# Shaping a minibinder interface against a Salinivibrio solute-binding protein

The target is a solute-binding protein family 3/N-terminal domain-containing protein from Salinivibrio.

Target sequence: MRLTSFKRLSFVFAFCLATIPAQGAMKIVTAVNDAWPPYVTRDTAKPGFSVEVVTAALSTQGYDTKFLLFPWARGLYEVRNGRIDLITTTWYTDARSEFLLYSDPYFATNIDIMMRKDTAFNFTGPDSLTGKRVASVLEYGYEPWFLDADYFQRVETTSLRSSLQMLAAKRVDLAVGNRFVMQHELEPLNLDADDFHFSPTPMIKQHIHVTAGKANPKAQEYIQAFNRGLEIIKRNGTFDDLKQKYGLLLPDDVAAE

The binder is a minibinder of 63 residues that meets the target with two helices.

Starting sequence: SYEEELEKLNEEFNKKFEKAAEEFLKKNGKNSEKKFEEFLDEFEKKNEDDWKEFLELLKLLLQ

This is the structural model for those sequences.
Amino acid sequence: MRLTSFKRLSFVFAFCLATIPAQGAMKIVTAVNDAWPPYVTRDTAKPGFSVEVVTAALSTQGYDTKFLLFPWARGLYEVRNGRIDLITTTWYTDARSEFLLYSDPYFATNIDIMMRKDTAFNFTGPDSLTGKRVASVLEYGYEPWFLDADYFQRVETTSLRSSLQMLAAKRVDLAVGNRFVMQHELEPLNLDADDFHFSPTPMIKQHIHVTAGKANPKAQEYIQAFNRGLEIIKRNGTFDDLKQKYGLLLPDDVAAE
Amino acid sequence: SYEEELEKLNEEFNKKFEKAAEEFLKKNGKNSEKKFEEFLDEFEKKNEDDWKEFLELLKLLLQ
Repeated sequence: MRLTSFKRLSFVFAFCLATIPAQGAMKIVTAVNDAWPPYVTRDTAKPGFSVEVVTAALSTQGYDTKFLLFPWARGLYEVRNGRIDLITTTWYTDARSEFLLYSDPYFATNIDIMMRKDTAFNFTGPDSLTGKRVASVLEYGYEPWFLDADYFQRVETTSLRSSLQMLAAKRVDLAVGNRFVMQHELEPLNLDADDFHFSPTPMIKQHIHVTAGKANPKAQEYIQAFNRGLEIIKRNGTFDDLKQKYGLLLPDDVAAE
Repeated sequence: SYEEELEKLNEEFNKKFEKAAEEFLKKNGKNSEKKFEEFLDEFEKKNEDDWKEFLELLKLLLQ
């Protein structure tokens, strides 16, 4: 009888699997990010694309990820100093690469410019910002030309929600950030998406990475583990499943790149 | 659970941090980026006991 024989062989194989070495407990790594939906959410049941990519990739390498929401500047500081292991969702800058070790990129993102609907503005280069008041989140990875400029006013905020509130209150002319994140943040603020629009041209095309502080003695181990795990989840379909789960089957410009 | 306690403590710490950072931005204006690392160092020292409690809960979860 085929059923009886397979059940007994399966029991023997299951017993062999039960002898997994006592070192089978997963190593734990800590990870943080600010809320940045749909990449990082406040919903523990659907924690965000970035959180699930990082967790899945590291899981293939024997790590369990403990994720916590931190304000961006706090997360950057604690990871730089090696007290928290990883940031899940980091733009690259040369300045940050002095103290952060970067993974391979895992997703393309833009830095866009949002304005009120009655504002006529198109980004045509750094000089097009002349005389504008521009809300930007403190410690975000902006280019030196943006950070060091004196021909427009940067208005630092602690979060994208604060930037959007300043934009709606007419305290700034422009707000910079990822367009999908800024769009996701309008509804919780009771702001009508029809009252805003974006510059046709993004300010910067960027990618997101996982990062660890160079001061962390395990930084290279964690980053290499993520890179290996990312390759595995891209090949096994998990990465594509996560893109679909979060609605990140993106416009042609992401697909063309 | 340790996880629930950790999340509650993290939420309280994050609210405290955000309030302090907003007050710092108001006070320092255009000088904020130059002084922000000093602010972070002072905030961490001032809140060392809360930070120690947070790290202790993390250590328990890592075991």

The site centres on the target helix bearing Ala73, Arg74, Tyr77, Glu78 and Arg80, between loops that contribute Phe70, Pro71 and Arg83. One flank of the site includes Leu138, Glu139 and Glu156 to Thr158, and the other includes Ile28, Thr30 and Lys66.

All structures and effects on binding described here are computed predictions, not measurements. Each variant is made from, and compared with, the baseline, meaning the best design so far.

## The central helix and the Pro71 loop

L40R is predicted to weaken binding to the target. Binder Leu40 rests against target Tyr77, whereas the arginine touches target Ala73 and forms a salt bridge with Glu139. The binder shifts, and its Glu33 and Glu37 lose their salt bridges to target Arg154 and Arg80. The new ion pair apparently fails to repay that rearrangement.

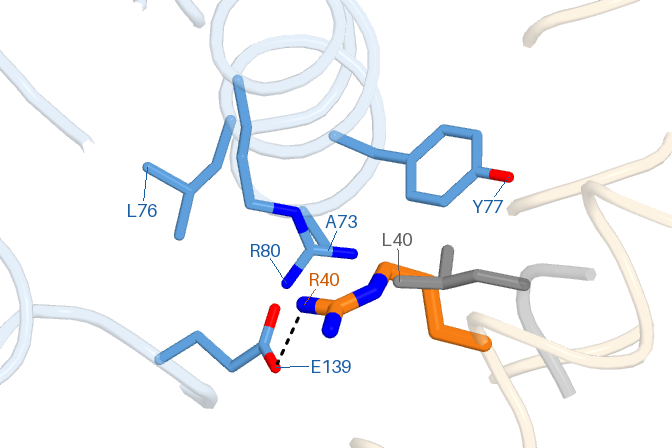
L40R is shown with the old side chain in gray, the new one in orange, and target residues including Ala73, Tyr77 and Glu139 in blue. The close-ups each come from a single predicted structure, whose polar contacts are dashed; a bond that most other predictions lack is treated as absent in the text.

Given E18A, predicted binding stays about level, and the baseline is retained. Binder Glu18 lies against target Pro71, while alanine makes no lasting contact. The glutamate therefore seems to contribute little overall.

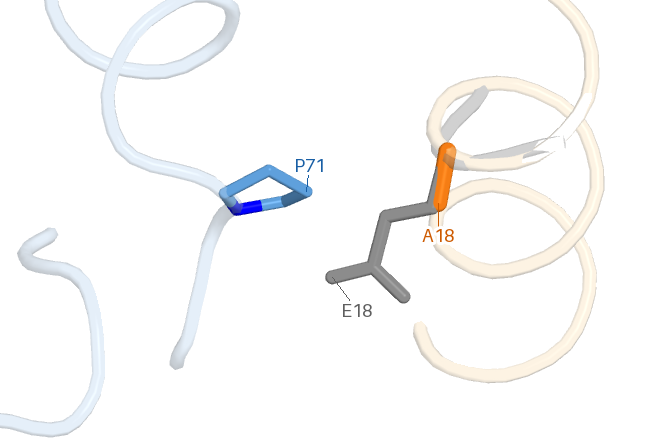
E18A is shown beside target Pro71.

The binder is changed by N14D, and a large impairment of predicted binding follows. Binder Asn14 sits against target Pro71 and hydrogen bonds to Arg74 and the backbone of Leu69. The variant cannot be placed reliably on the target, so its contacts are unknown. Aspartate lacks the hydrogen bond donor of the amide, and its charge may be poorly tolerated beside the target backbone.

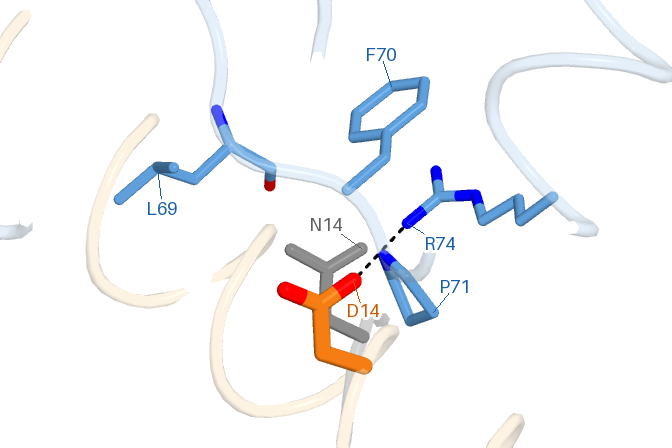
N14D is shown with target Leu69, Phe70, Pro71 and Arg74.

## The Glu156 flank and the Tyr77 face

The binder is altered by E3K/L25M, which loosens its modelled grip. Binder Glu3 only grazes target Lys66, while binder Leu25 lies against target Glu156 and Thr157. Neither replacement keeps a stable contact. A flexible methionine may settle less well than leucine, and a lysine may be repelled by target Lys66, but the effects cannot be separated.

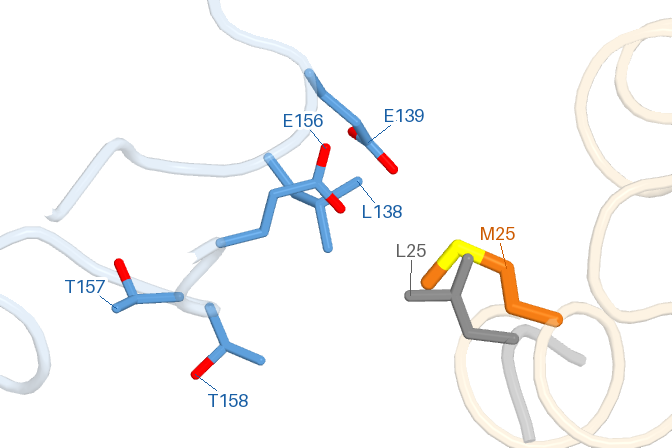
L25M is shown with target Leu138, Glu156 and Thr157.

F13L/E44F strengthens predicted binding, and both edits enter the baseline. Binder Phe13 leans on target Arg74, which leucine scarcely reaches. Binder Glu44 hydrogen bonds to target Tyr77 and pairs with Arg83, but also lies near the negative charge of target Glu78. Phenylalanine gives up those polar bonds and rests against Tyr77 and Glu78. Aromatic packing and relief of repulsion could explain the gain, although this variant isolates neither edit.

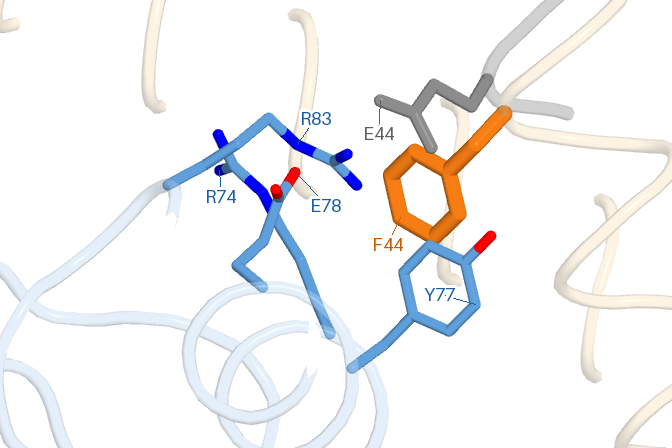
E44F is shown with target Arg74, Tyr77, Glu78 and Arg83.

With E37F, computed binding drops. Binder Glu37 forms a salt bridge with target Arg80, and phenylalanine replaces it with packing against Tyr77 and Arg80. At this position, a complementary charge appears to be worth more than added nonpolar surface.

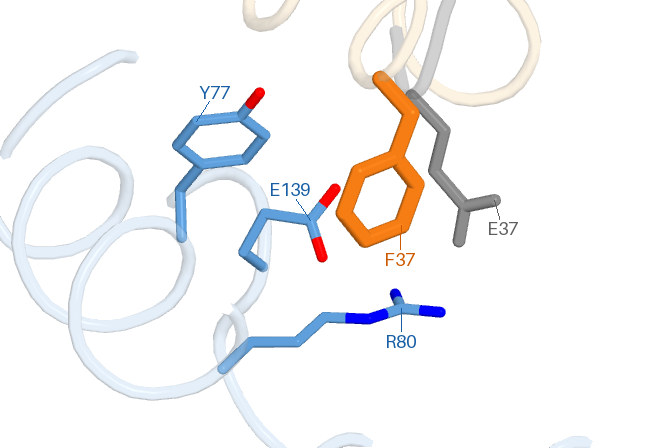
E37F is shown with target Tyr77, Arg80 and Glu139.

The edit L25Y brings a predicted impairment of binding. In this baseline, binder Leu25 fits against target Leu138, Glu156 and Thr157, of which tyrosine keeps only Leu138. The longer, rigid side chain probably fits this flank less closely.

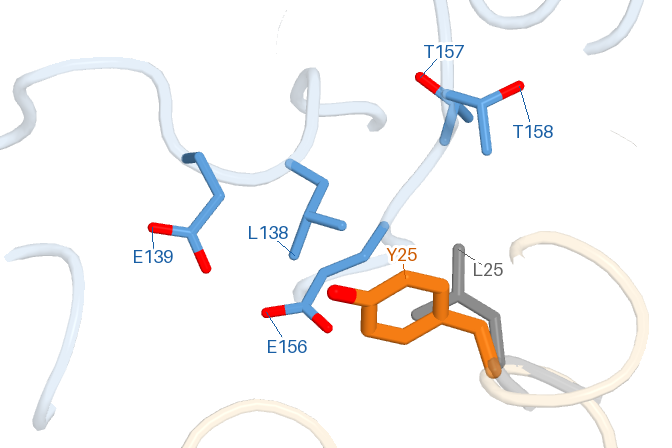
L25Y is shown with target Leu138, Glu139, Glu156 and Thr157.

L25F/D41F greatly loosens the binder's modelled grip. Phenylalanine at binder position 25 loses the leucine's contacts and finds no stable substitute. At position 41, the aspartate's hydrogen bond to target Tyr77 gives way to a glancing touch. Either loss may matter, and the first is consistent with the poor fit inferred for tyrosine.

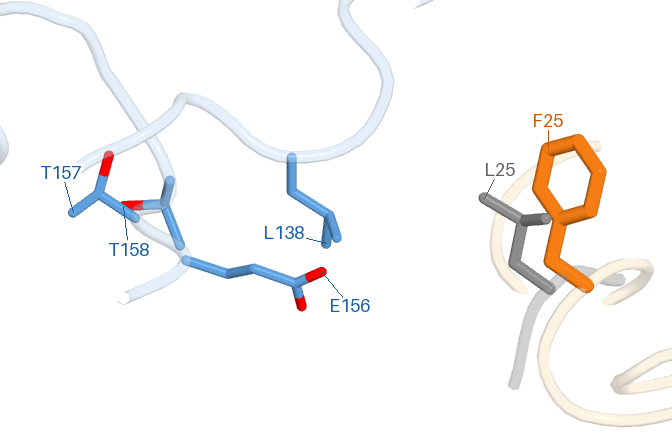
L25F is shown with target Leu138, Glu156, Thr157 and Thr158.

## The Ile28 flank and the surface around Pro71 and Ala73

L62H leaves predicted binding essentially unchanged and is not carried forward. Near the binder's C terminus, leucine and histidine both lie against target Ile28 and Lys66. The preserved contacts suggest that this position accepts some polarity.

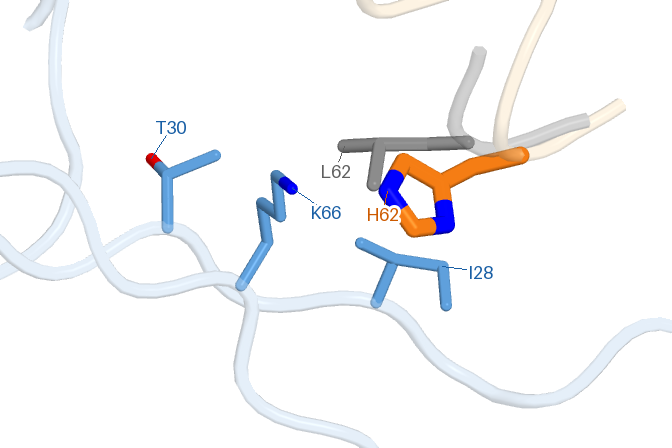
L62H is shown with target Ile28, Thr30 and Lys66.

Given E18L, predicted binding rises, and the edit joins the baseline. Both side chains contact target Pro71, so the difference probably lies in their chemistry. Leucine can cover the nonpolar proline ring without drawing a charge out of water. This reading also fits the neutral result for alanine, which removes the charge but forfeits the contact.

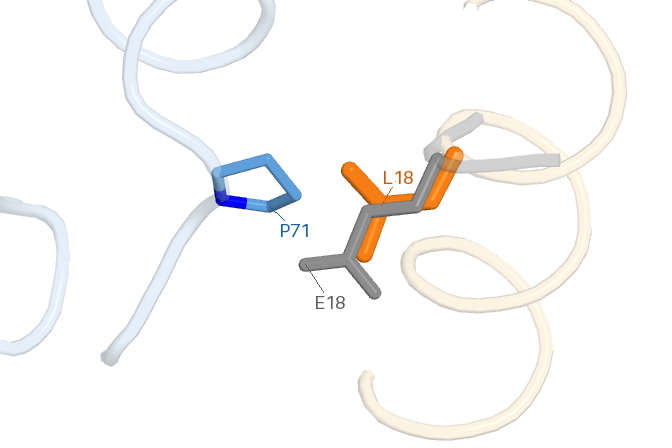
E18L is shown beside target Pro71.

The binder is changed by F36Y, and its computed binding is impaired. Binder Phe36 touches target Ala73 and Glu139, whereas tyrosine retains only Glu139. The added hydroxyl may be hard to accommodate beside the alanine methyl group, displacing the ring.

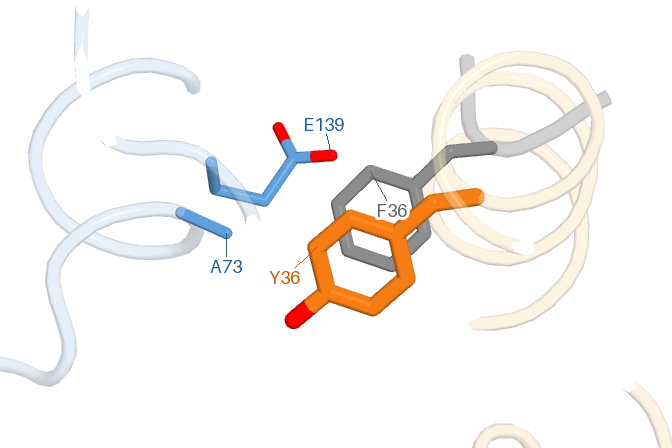
F36Y is shown with target Ala73 and Glu139.

## Along the central helix to the Arg83 loop

When the binder is altered by L40G, its modelled grip stays much as it was, and the baseline keeps leucine. Glycine loses most of the contact with target Tyr77. Meanwhile, binder Asp41 gains a backbone hydrogen bond to that tyrosine, and binder Trp51 leaves target Arg74 to touch Arg83 and hydrogen bond to Glu78. These adjustments may offset the missing side chain.

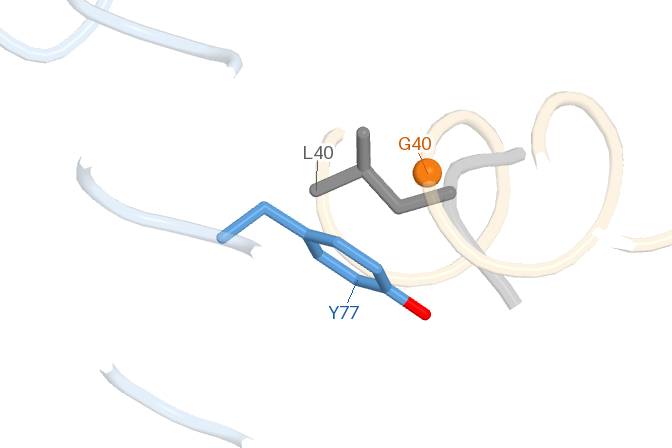
L40G is shown beside target Tyr77.

L40G/F44E is predicted to weaken binding. Glycine again only brushes target Tyr77. Binder Phe44 rests on target Arg74 and Tyr77, while the restored glutamate pairs with Arg83 and sits near the like charge of Glu78. Because L40G alone is roughly neutral, the loss points to F44E and supports phenylalanine at this position, at least when residue 40 is glycine.

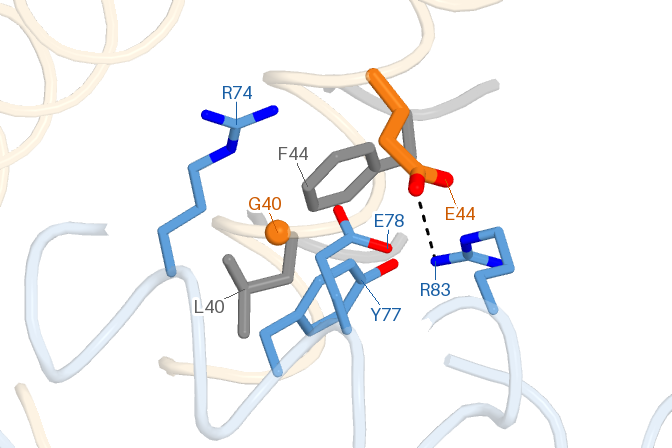
L40G/F44E is shown with target Arg74, Tyr77, Glu78 and Arg83.

With E37F, now applied to the baseline containing Leu18, expected binding drops. The salt bridge to target Arg80 again gives way to packing against that arginine. The same result in both backgrounds supports a preference for the acidic side chain.

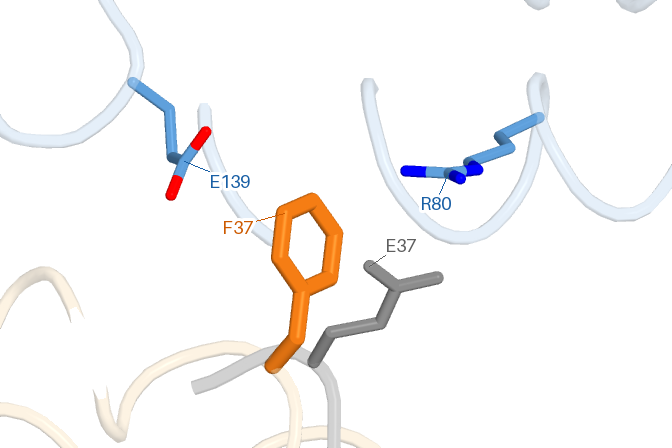
E37F is shown with target Arg80 and Glu139.

The edit F17A leads to a severe impairment of predicted binding. Binder Phe17 spans target Pro71, Ala73 and Arg74, and alanine maintains contact with none of them. Binder Leu13 and Leu58 gain contacts with target Arg74 and Leu68, respectively, while binder Glu3 loses a salt bridge to target Lys66. The new contacts seemingly cannot replace a ring covering the junction of loop and helix.

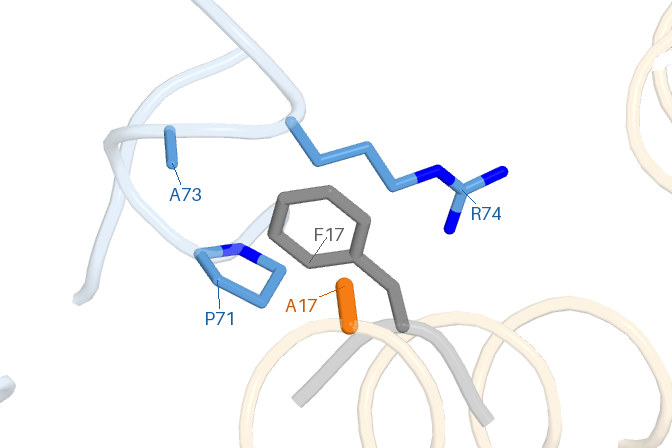
F17A is shown with target Pro71, Ala73 and Arg74.

The binder is altered by L55F, which tightens its modelled grip and is carried forward. Binder Leu55 touches only target Arg83, whereas phenylalanine also reaches Glu78 and Ile84. Binder Trp51 additionally gains a hydrogen bond to target Glu78. The broader ring probably fills the space beside this loop more completely.

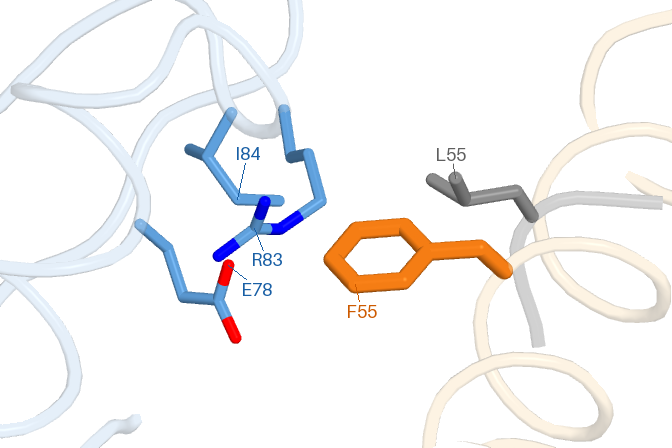
L55F is shown with target Glu78, Arg83 and Ile84.

## The interface as a whole

The best design carries F13L/E18L/E44F/L55F. It is predicted to bind far better than the starting design, and its interface is modelled with confidence.

Final sequence: SYEEELEKLNEELNKKFLKAAEEFLKKNGKNSEKKFEEFLDEFFKKNEDDWKEFFELLKLLLQ

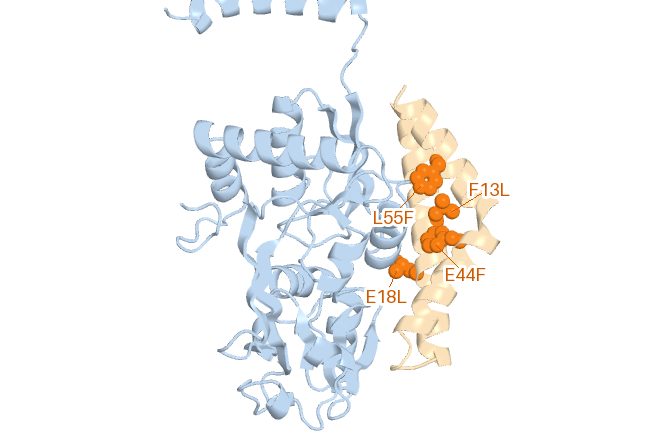
The final complex is shown with the target in pale blue, the binder in pale orange, and side chains that differ from the start as orange spheres.

On the binder's first helix, the predictions favor a close fit around target Pro71: a neutral amide at position 14 for hydrogen bonding, a phenylalanine ring at 17, and leucine at 18. Aspartate at 14 and alanine at 17 are the most damaging single edits. Leucine is preferred to tyrosine at 25, where methionine and phenylalanine also fare poorly, though only in combined edits. The separate contribution of binder Leu13 is unresolved.

On the second helix, the predictions favor phenylalanine at 36 against target Ala73, at 44 against Tyr77, and at 55 against Glu78, Arg83 and Ile84. Glutamate is preferred at binder position 37, although its salt bridge is not among the final model's contacts. Binder Asp41 is reasonably kept for its hydrogen bond to target Tyr77, though it is never varied alone. Binder positions 40 and 62 tolerate glycine and histidine, respectively, while arginine at 40, tyrosine at 36 and phenylalanine at 37 are best avoided.